Engineer: The site on ubiquitin-related modifier 1 from Verticillium has exposed hydrophobic strand residues with charged groups close by, most of them acidic. How does a minibinder cover the greasy part while accommodating charges that prefer water?

The target is MEETSLTVEFSGGLEMLFEDQRKHAVSIPSRSEDGQPATIAHLIDHLCKNVMKDSRKELFVLDDHIRPGILVLINDADWELEGEEAYELKAGDNILFVSTLHGG

The starting binder is GAREAARLTRRLIRELDEAAARGDDRRIEELVRRVMALYEYAKRNYGVTYLEAFLPVLAAFVERGEGYQDAARVARAHLVRLLIFFEEEARQ

The two are predicted to dock like this:
């Protein structure tokens, strides 16, 4: 039972999928079923299965990938600089998901 | 040119950090609009297209007039990507 603890934040309207709660303390197994280190891809799956309380998964993921137009910041850096879905999670990481879902 | 754009980008990062630290929402909004304009300059003059996702997000914060601490975090990330671009361009 090795877990990695991190902070996940949602903004730009995404928080409505997660109980209107901006910050979430998240613990995720440090390794996948394959024994590989847990990554952002595993975090996204975990969020959809265990944290999301809204049935509209399609506002967050499309075809098992984060929906286009959602920005991901890893410790305030654009995730494209850190390896995107393949970034290996570290204890204490801050992951911010930001969208344009502000109620219209 | 690219050297001048890199210098402006560094200044904007510094000013944005200062405004966010003080909770100066009006200043943050001004700086976000300048970040959006700087990206448009990069698109027009250098053909940059791979940072498009930042624009609608920043525009949404400005249109709604709220969430400026998050807007500052997004704008800063955008400025870092632009700085990398302009510094590389200045070496060529």

Analyst: The structures and binding effects discussed here are all inferred by computation, and none is measured. Helices 3 and 4 of the binder cover target L71, L73 and V98. Around that patch, binder D70 pairs with target R22, binder R73 with target E9 and D76, and binder R81 with target D78 and E80.

Engineer: Take the binder mutations F54->Y + A60->S, in helix 3. F54 rests against target L71 and D78, and A60 against target T100.

Analyst: The modelled interface improves, and this mutant becomes the incumbent, the design to build on and compare against. Y54 keeps target L71 and hydrogen-bonds to D78, while S60 only grazes the target's tail. Binder D70 loses its packing against target S11. A hydroxyl plausibly suits the neighboring carboxylate, but neither mutation is isolated.

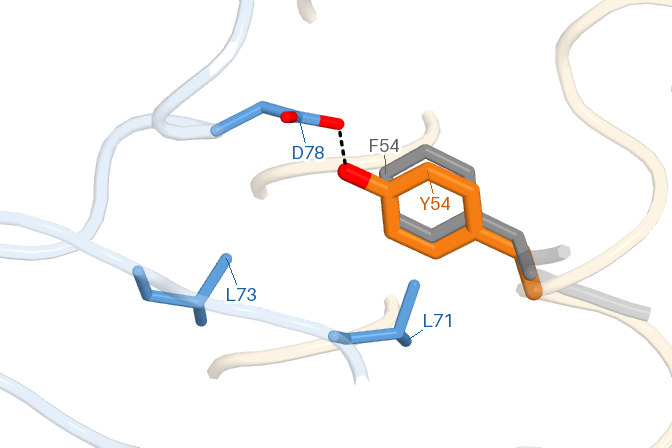
F54->Y beside target L71, L73 and D78, with the old side chain gray, the new one orange and target residues blue. The close-ups each come from a single predicted structure, whose polar contacts are dashed; a bond that most other predictions lack is treated as absent in the text.

Engineer: What about A77->I, in helix 4? The alanine sits against target L73.

Analyst: It is computed to be strongly unfavorable. No reliable binding arrangement emerges, perhaps because a branched side chain cannot fit where the helix lies so close.

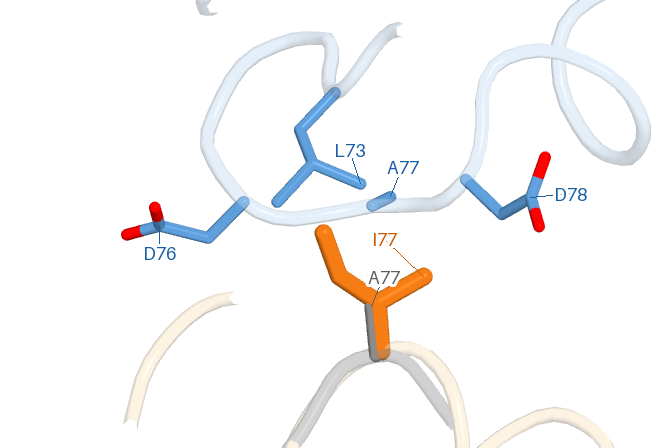
A77->I laid onto the incumbent's pose, near target L73, D76 and D78.

Engineer: And Y54->K, replacing the ring that meets target L71 and hydrogen-bonds to D78?

Analyst: That is expected to reduce affinity greatly. Lysine still reaches target L71 and forms a salt bridge with E80, and binder V74 also gains contact with L71. Those apparently cannot replace the ring and its hydrogen bond.

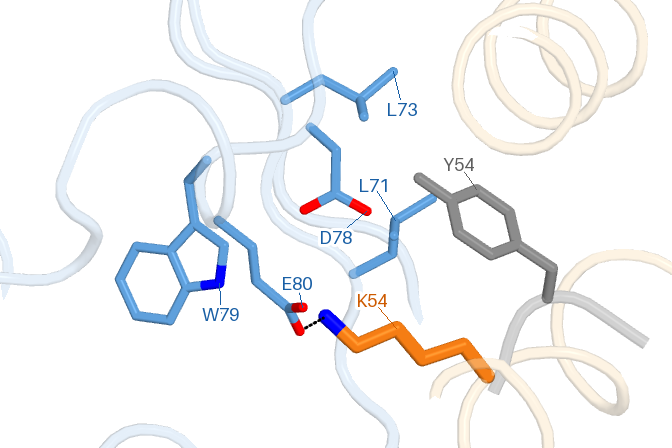
Y54->K with target L71, D78 and E80.

Engineer: R81->V changes a helix 4 arginine that lies against target D78 and L81 and forms salt bridges with D78 and E80.

Analyst: The modelled interface deteriorates sharply. Valine retains the packing but neither salt bridge, suggesting that the charge matters here.

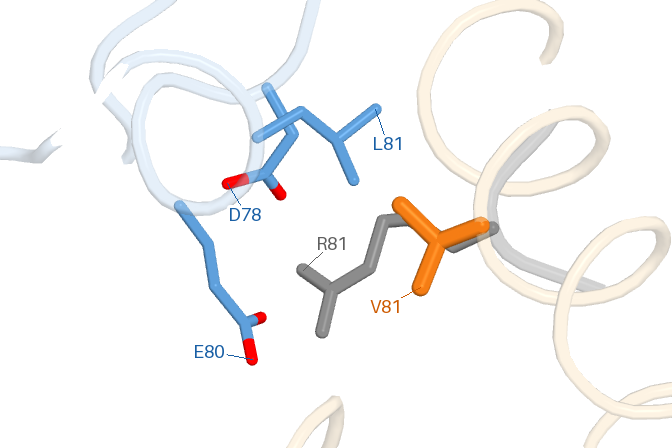
R81->V with target D78, E80 and L81.

Engineer: How does R10->L fare? This helix 1 arginine has no steady contact with the target.

Analyst: It is predicted to be beneficial and joins the incumbent. L10 also stays off the target, though binder D70 regains its packing against target S11. The contacts offer no direct explanation.

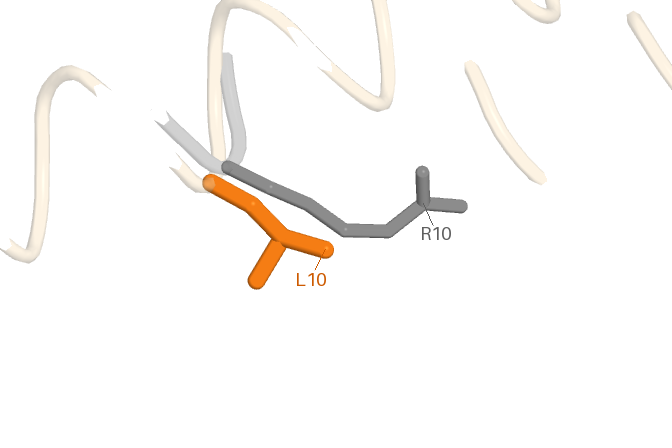
R10->L, with no target residue close enough to draw.

Engineer: Consider P56->L, where the helix 3 proline just brushes target T100.

Analyst: This mutant is predicted to be highly deleterious and cannot be placed reliably on the target. So faint an original contact does not explain that.

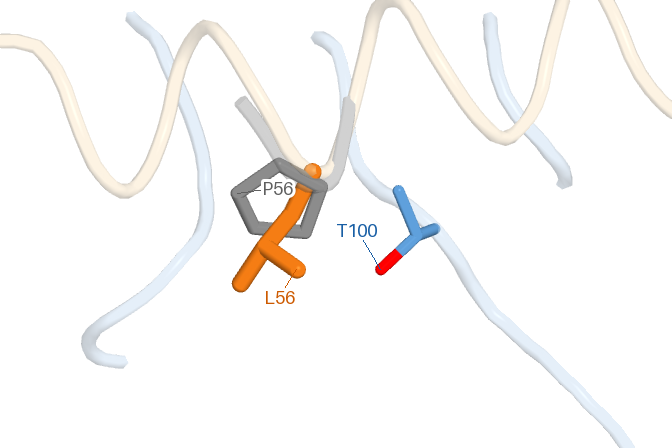
P56->L beside target T100.

Engineer: What of F61->G + D70->E + R73->P + R81->T? F61 covers target V98, and D70 engages target S11 and R22. R73 bonds to target E9, D76 and N94, and R81 pairs with target D78 and E80.

Analyst: Together they are computed to be very unfavorable, with no dependable complex. Lost packing, lost salt bridges and a proline within a helix could each contribute.

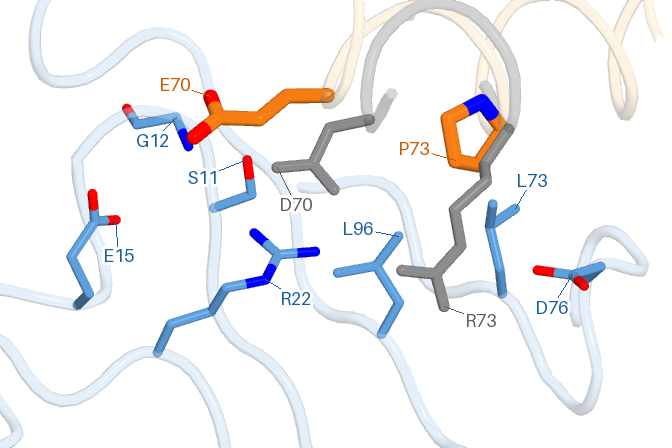
R73->P + D70->E laid onto the incumbent's pose, near target S11, R22 and D76.

Engineer: And V74->E? This helix 4 valine touches target V98.

Analyst: A large reduction in affinity is expected, and the binder's placement becomes uncertain. Burying a carboxylate among hydrophobic strand residues is probably costly.

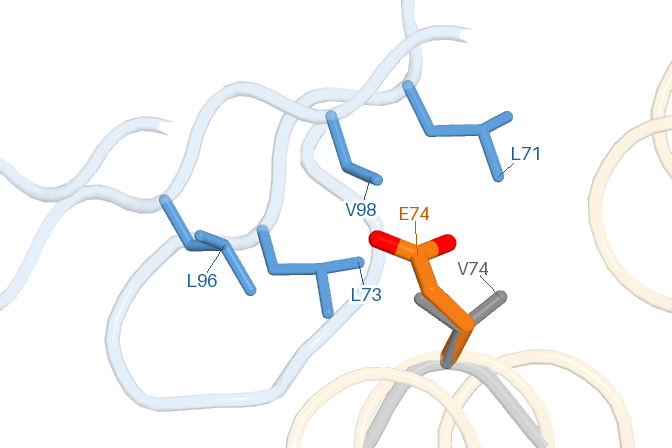
V74->E laid onto the incumbent's pose, facing target L71, L73, L96 and V98.

Engineer: In M36->I + S60->G, the helix 2 methionine has no lasting target contact, while the serine rests on target T100 in the current incumbent.

Analyst: The pair is computed to be unfavorable. Neither new residue holds a target contact. Glycine may cost both packing and helix stability, but I36 could also be responsible.

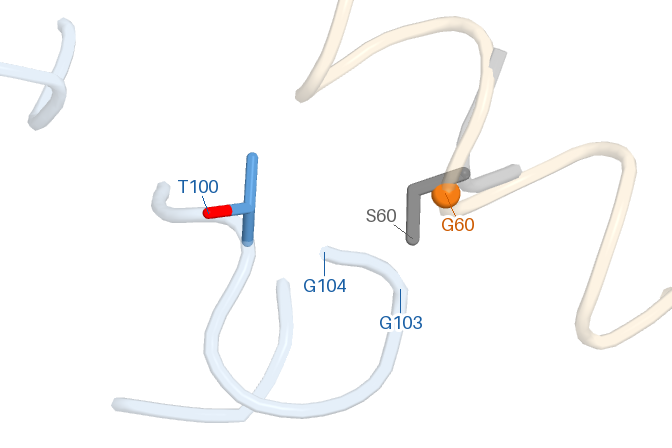
S60->G near target T100, G103 and G104.

Engineer: What if that serine against target T100 changes alone, as S60->N?

Analyst: The prediction is neutral, so the incumbent keeps serine. Asparagine only skims target G12, which suggests that contact with T100 from this position is dispensable.

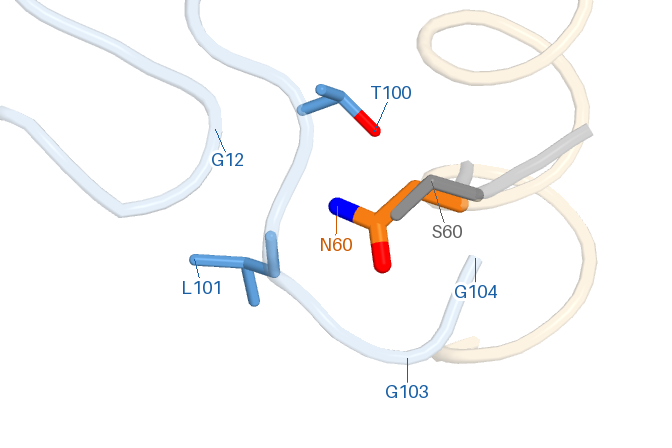
S60->N near target G12 and T100.

Engineer: How about R81->E, at the arginine paired with target D78 and E80?

Analyst: It is predicted to be strongly deleterious. Glutamate still lies against target D78 and L81, but puts negative charge beside both acids. Like valine, it loses the salt bridges, and it probably adds repulsion.

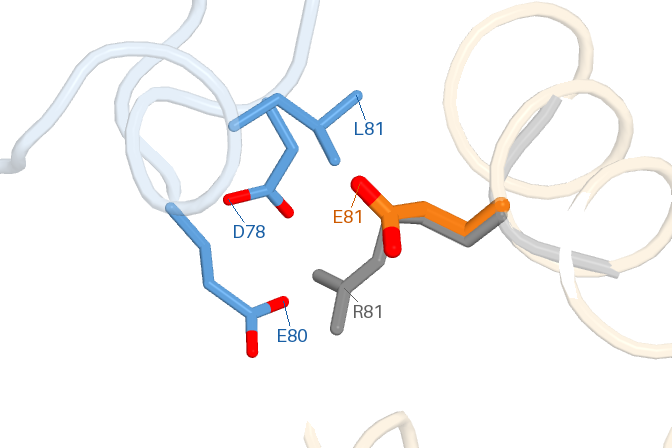
R81->E with target D78, E80 and L81.

Engineer: R34->E + Y68->F alters helices 2 and 4, at residues without stable target contacts.

Analyst: The modelled interface is about as good as before, and the incumbent stays. Neither replacement engages the target, and binder D70 loses its packing against target S11 at little apparent cost.

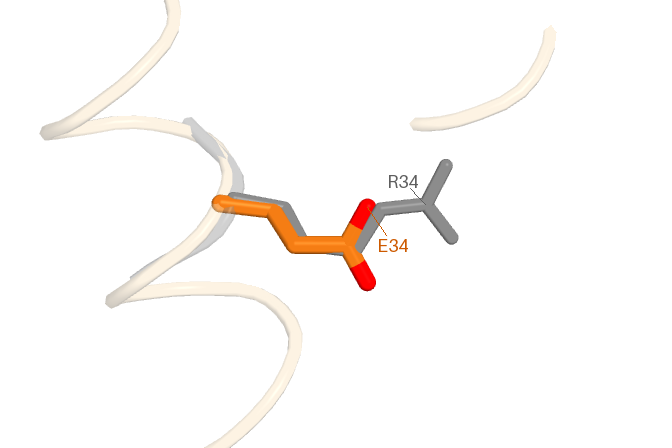
R34->E, with no target residue within drawing range.

Engineer: And R64->H + V74->L? R64, in helix 3, lightly touches target H102, and V74 meets target V98.

Analyst: This mutant is expected to reduce affinity sharply, and it has no trustworthy docked arrangement. Leucine may be too bulky despite being hydrophobic, though its effect cannot be separated from the histidine's.

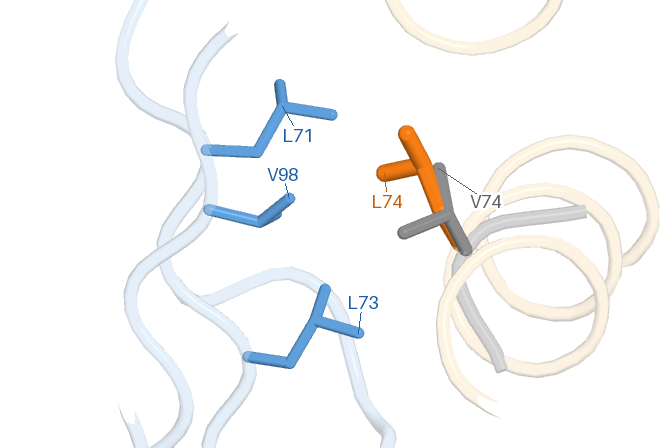
V74->L laid onto the incumbent's pose, near target L71, L73 and V98.

Engineer: V57->A changes the helix 3 valine that spans target L71, V98 and T100.

Analyst: The modelled interface deteriorates greatly. Alanine loses target V98 and scarcely reaches L71 and T100. It likely leaves a gap, which new packing of binder Y54 against target D78 does not offset.

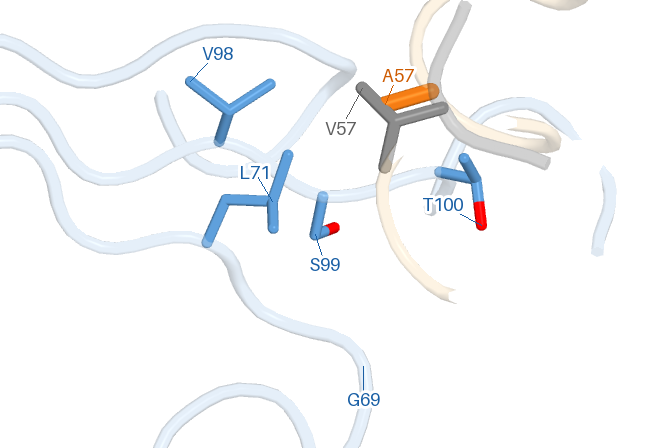
V57->A with target L71, V98 and T100.

Engineer: What does A77->P do at the alanine against target L73?

Analyst: It is computed to be highly unfavorable, with no credible bound position. Proline probably distorts helix 4. Together with the isoleucine result, this suggests a need for a small, helix-friendly residue.

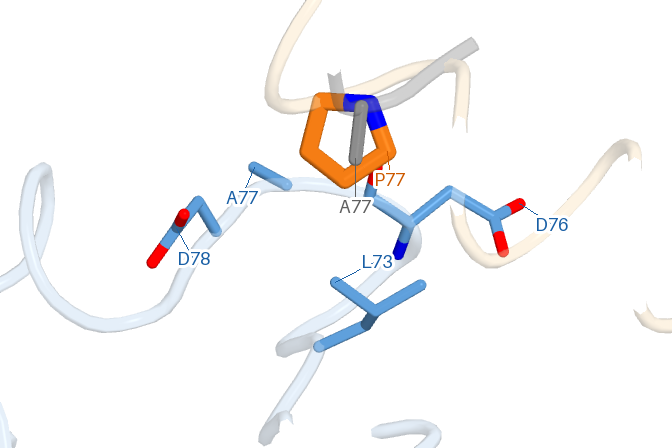
A77->P laid onto the incumbent's pose, near target L73, D76 and D78.

Engineer: Take Y54->F + P56->S + R73->H + A77->R. On the target, Y54 contacts L71 and D78, P56 grazes T100, R73 bonds to E9, D76 and N94, and A77 meets L73.

Analyst: The combination is predicted to be severely deleterious, leaving the complex unresolved. Crowding by R77 and the loss of polar bonds are plausible causes, but no single mutation can be blamed.

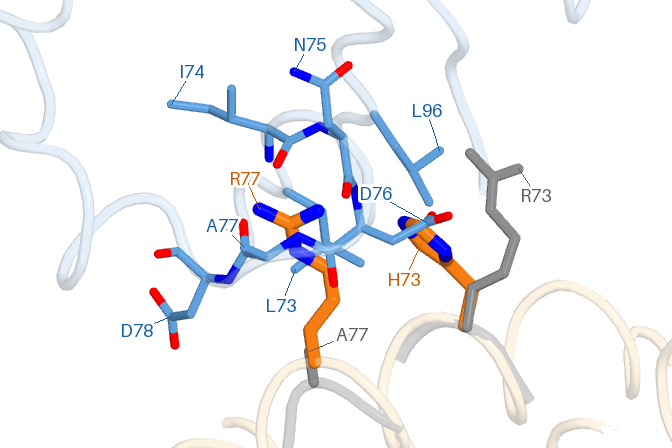
R73->H + A77->R laid onto the incumbent's pose, near target L73, D76 and L96.

Engineer: What about R34->E + P56->L + H78->F + I84->M? R34 and helix 4's H78 lack steady target contacts, P56 brushes target T100, and I84, also in helix 4, leans on target L81.

Analyst: This mutant is expected to enhance affinity, and all four mutations enter the incumbent. M84 keeps target L81, L56 still only brushes T100, E34 and F78 stay off the target, and binder Y54 adds packing against target D78. P56->L is strongly unfavorable alone, so its companions may change how the helices accommodate it. The contacts do not show which mutation helps.

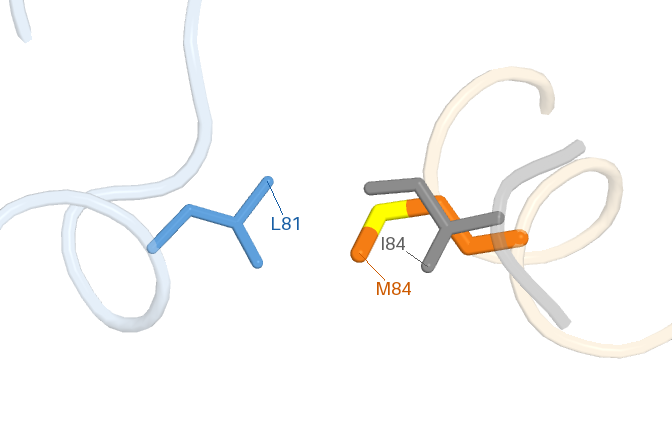
I84->M beside target L81.

Engineer: And L56->I + S60->P + F61->K + D70->Q? L56 and S60 now both skim target T100, F61 covers target V98, and D70 bonds to target S11 and R22.

Analyst: The set is computed to be very unfavorable, with no reliable placement, so the incumbent stands. A helix proline, a charge on the hydrophobic patch and a lost salt bridge are all possible causes.

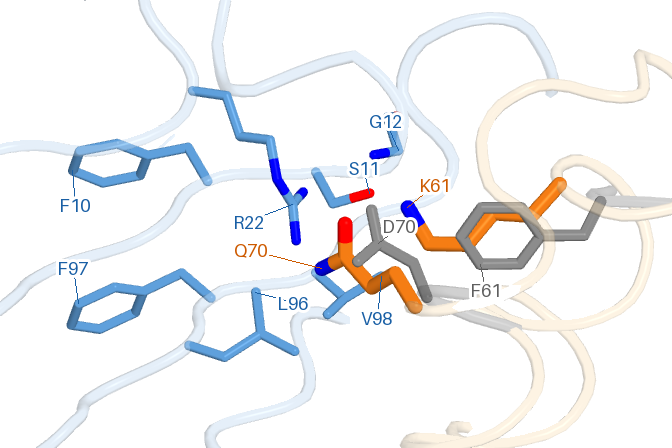
D70->Q + F61->K laid onto the incumbent's pose, near target S11, R22 and V98.

Engineer: Which design comes out best overall?

Analyst: The one carrying R10->L + R34->E + F54->Y + P56->L + A60->S + H78->F + I84->M. It is predicted to be far better than the start, with a confidently modelled interface.

Its sequence is GAREAARLTLRLIRELDEAAARGDDRRIEELVREVMALYEYAKRNYGVTYLEAYLLVLASFVERGEGYQDAARVARAFLVRLLMFFEEEARQ

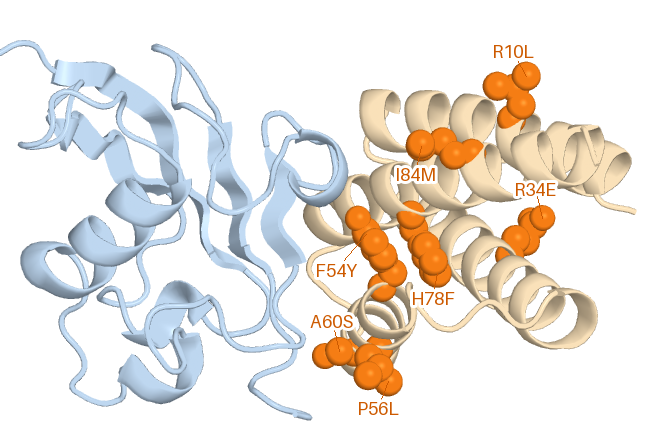
The whole final complex, with the target pale blue, the binder pale orange and side chains that differ from the start as orange spheres.

Engineer: So what does this target want from a binder?

Analyst: The predictions favor a closely fitted hydrophobic center: binder V57 on target L71 and T100, F61 and V74 on target V98, and a small A77 on target L73, with M84 covering target L81 nearby. Around it, they favor matched polar groups: binder Y54 hydrogen-bonding to target D78, and a positive R81 beside target D78 and E80. Binder R73 and D70 keep their salt bridges, although they, like F61, are changed only in combinations. Binder position 60 accepts serine or asparagine.

The predictions disfavor shrinking binder V57, enlarging A77, putting an acid at 74, trading the ring at 54 for lysine, removing or reversing the charge at 81, and introducing proline into the contact helices.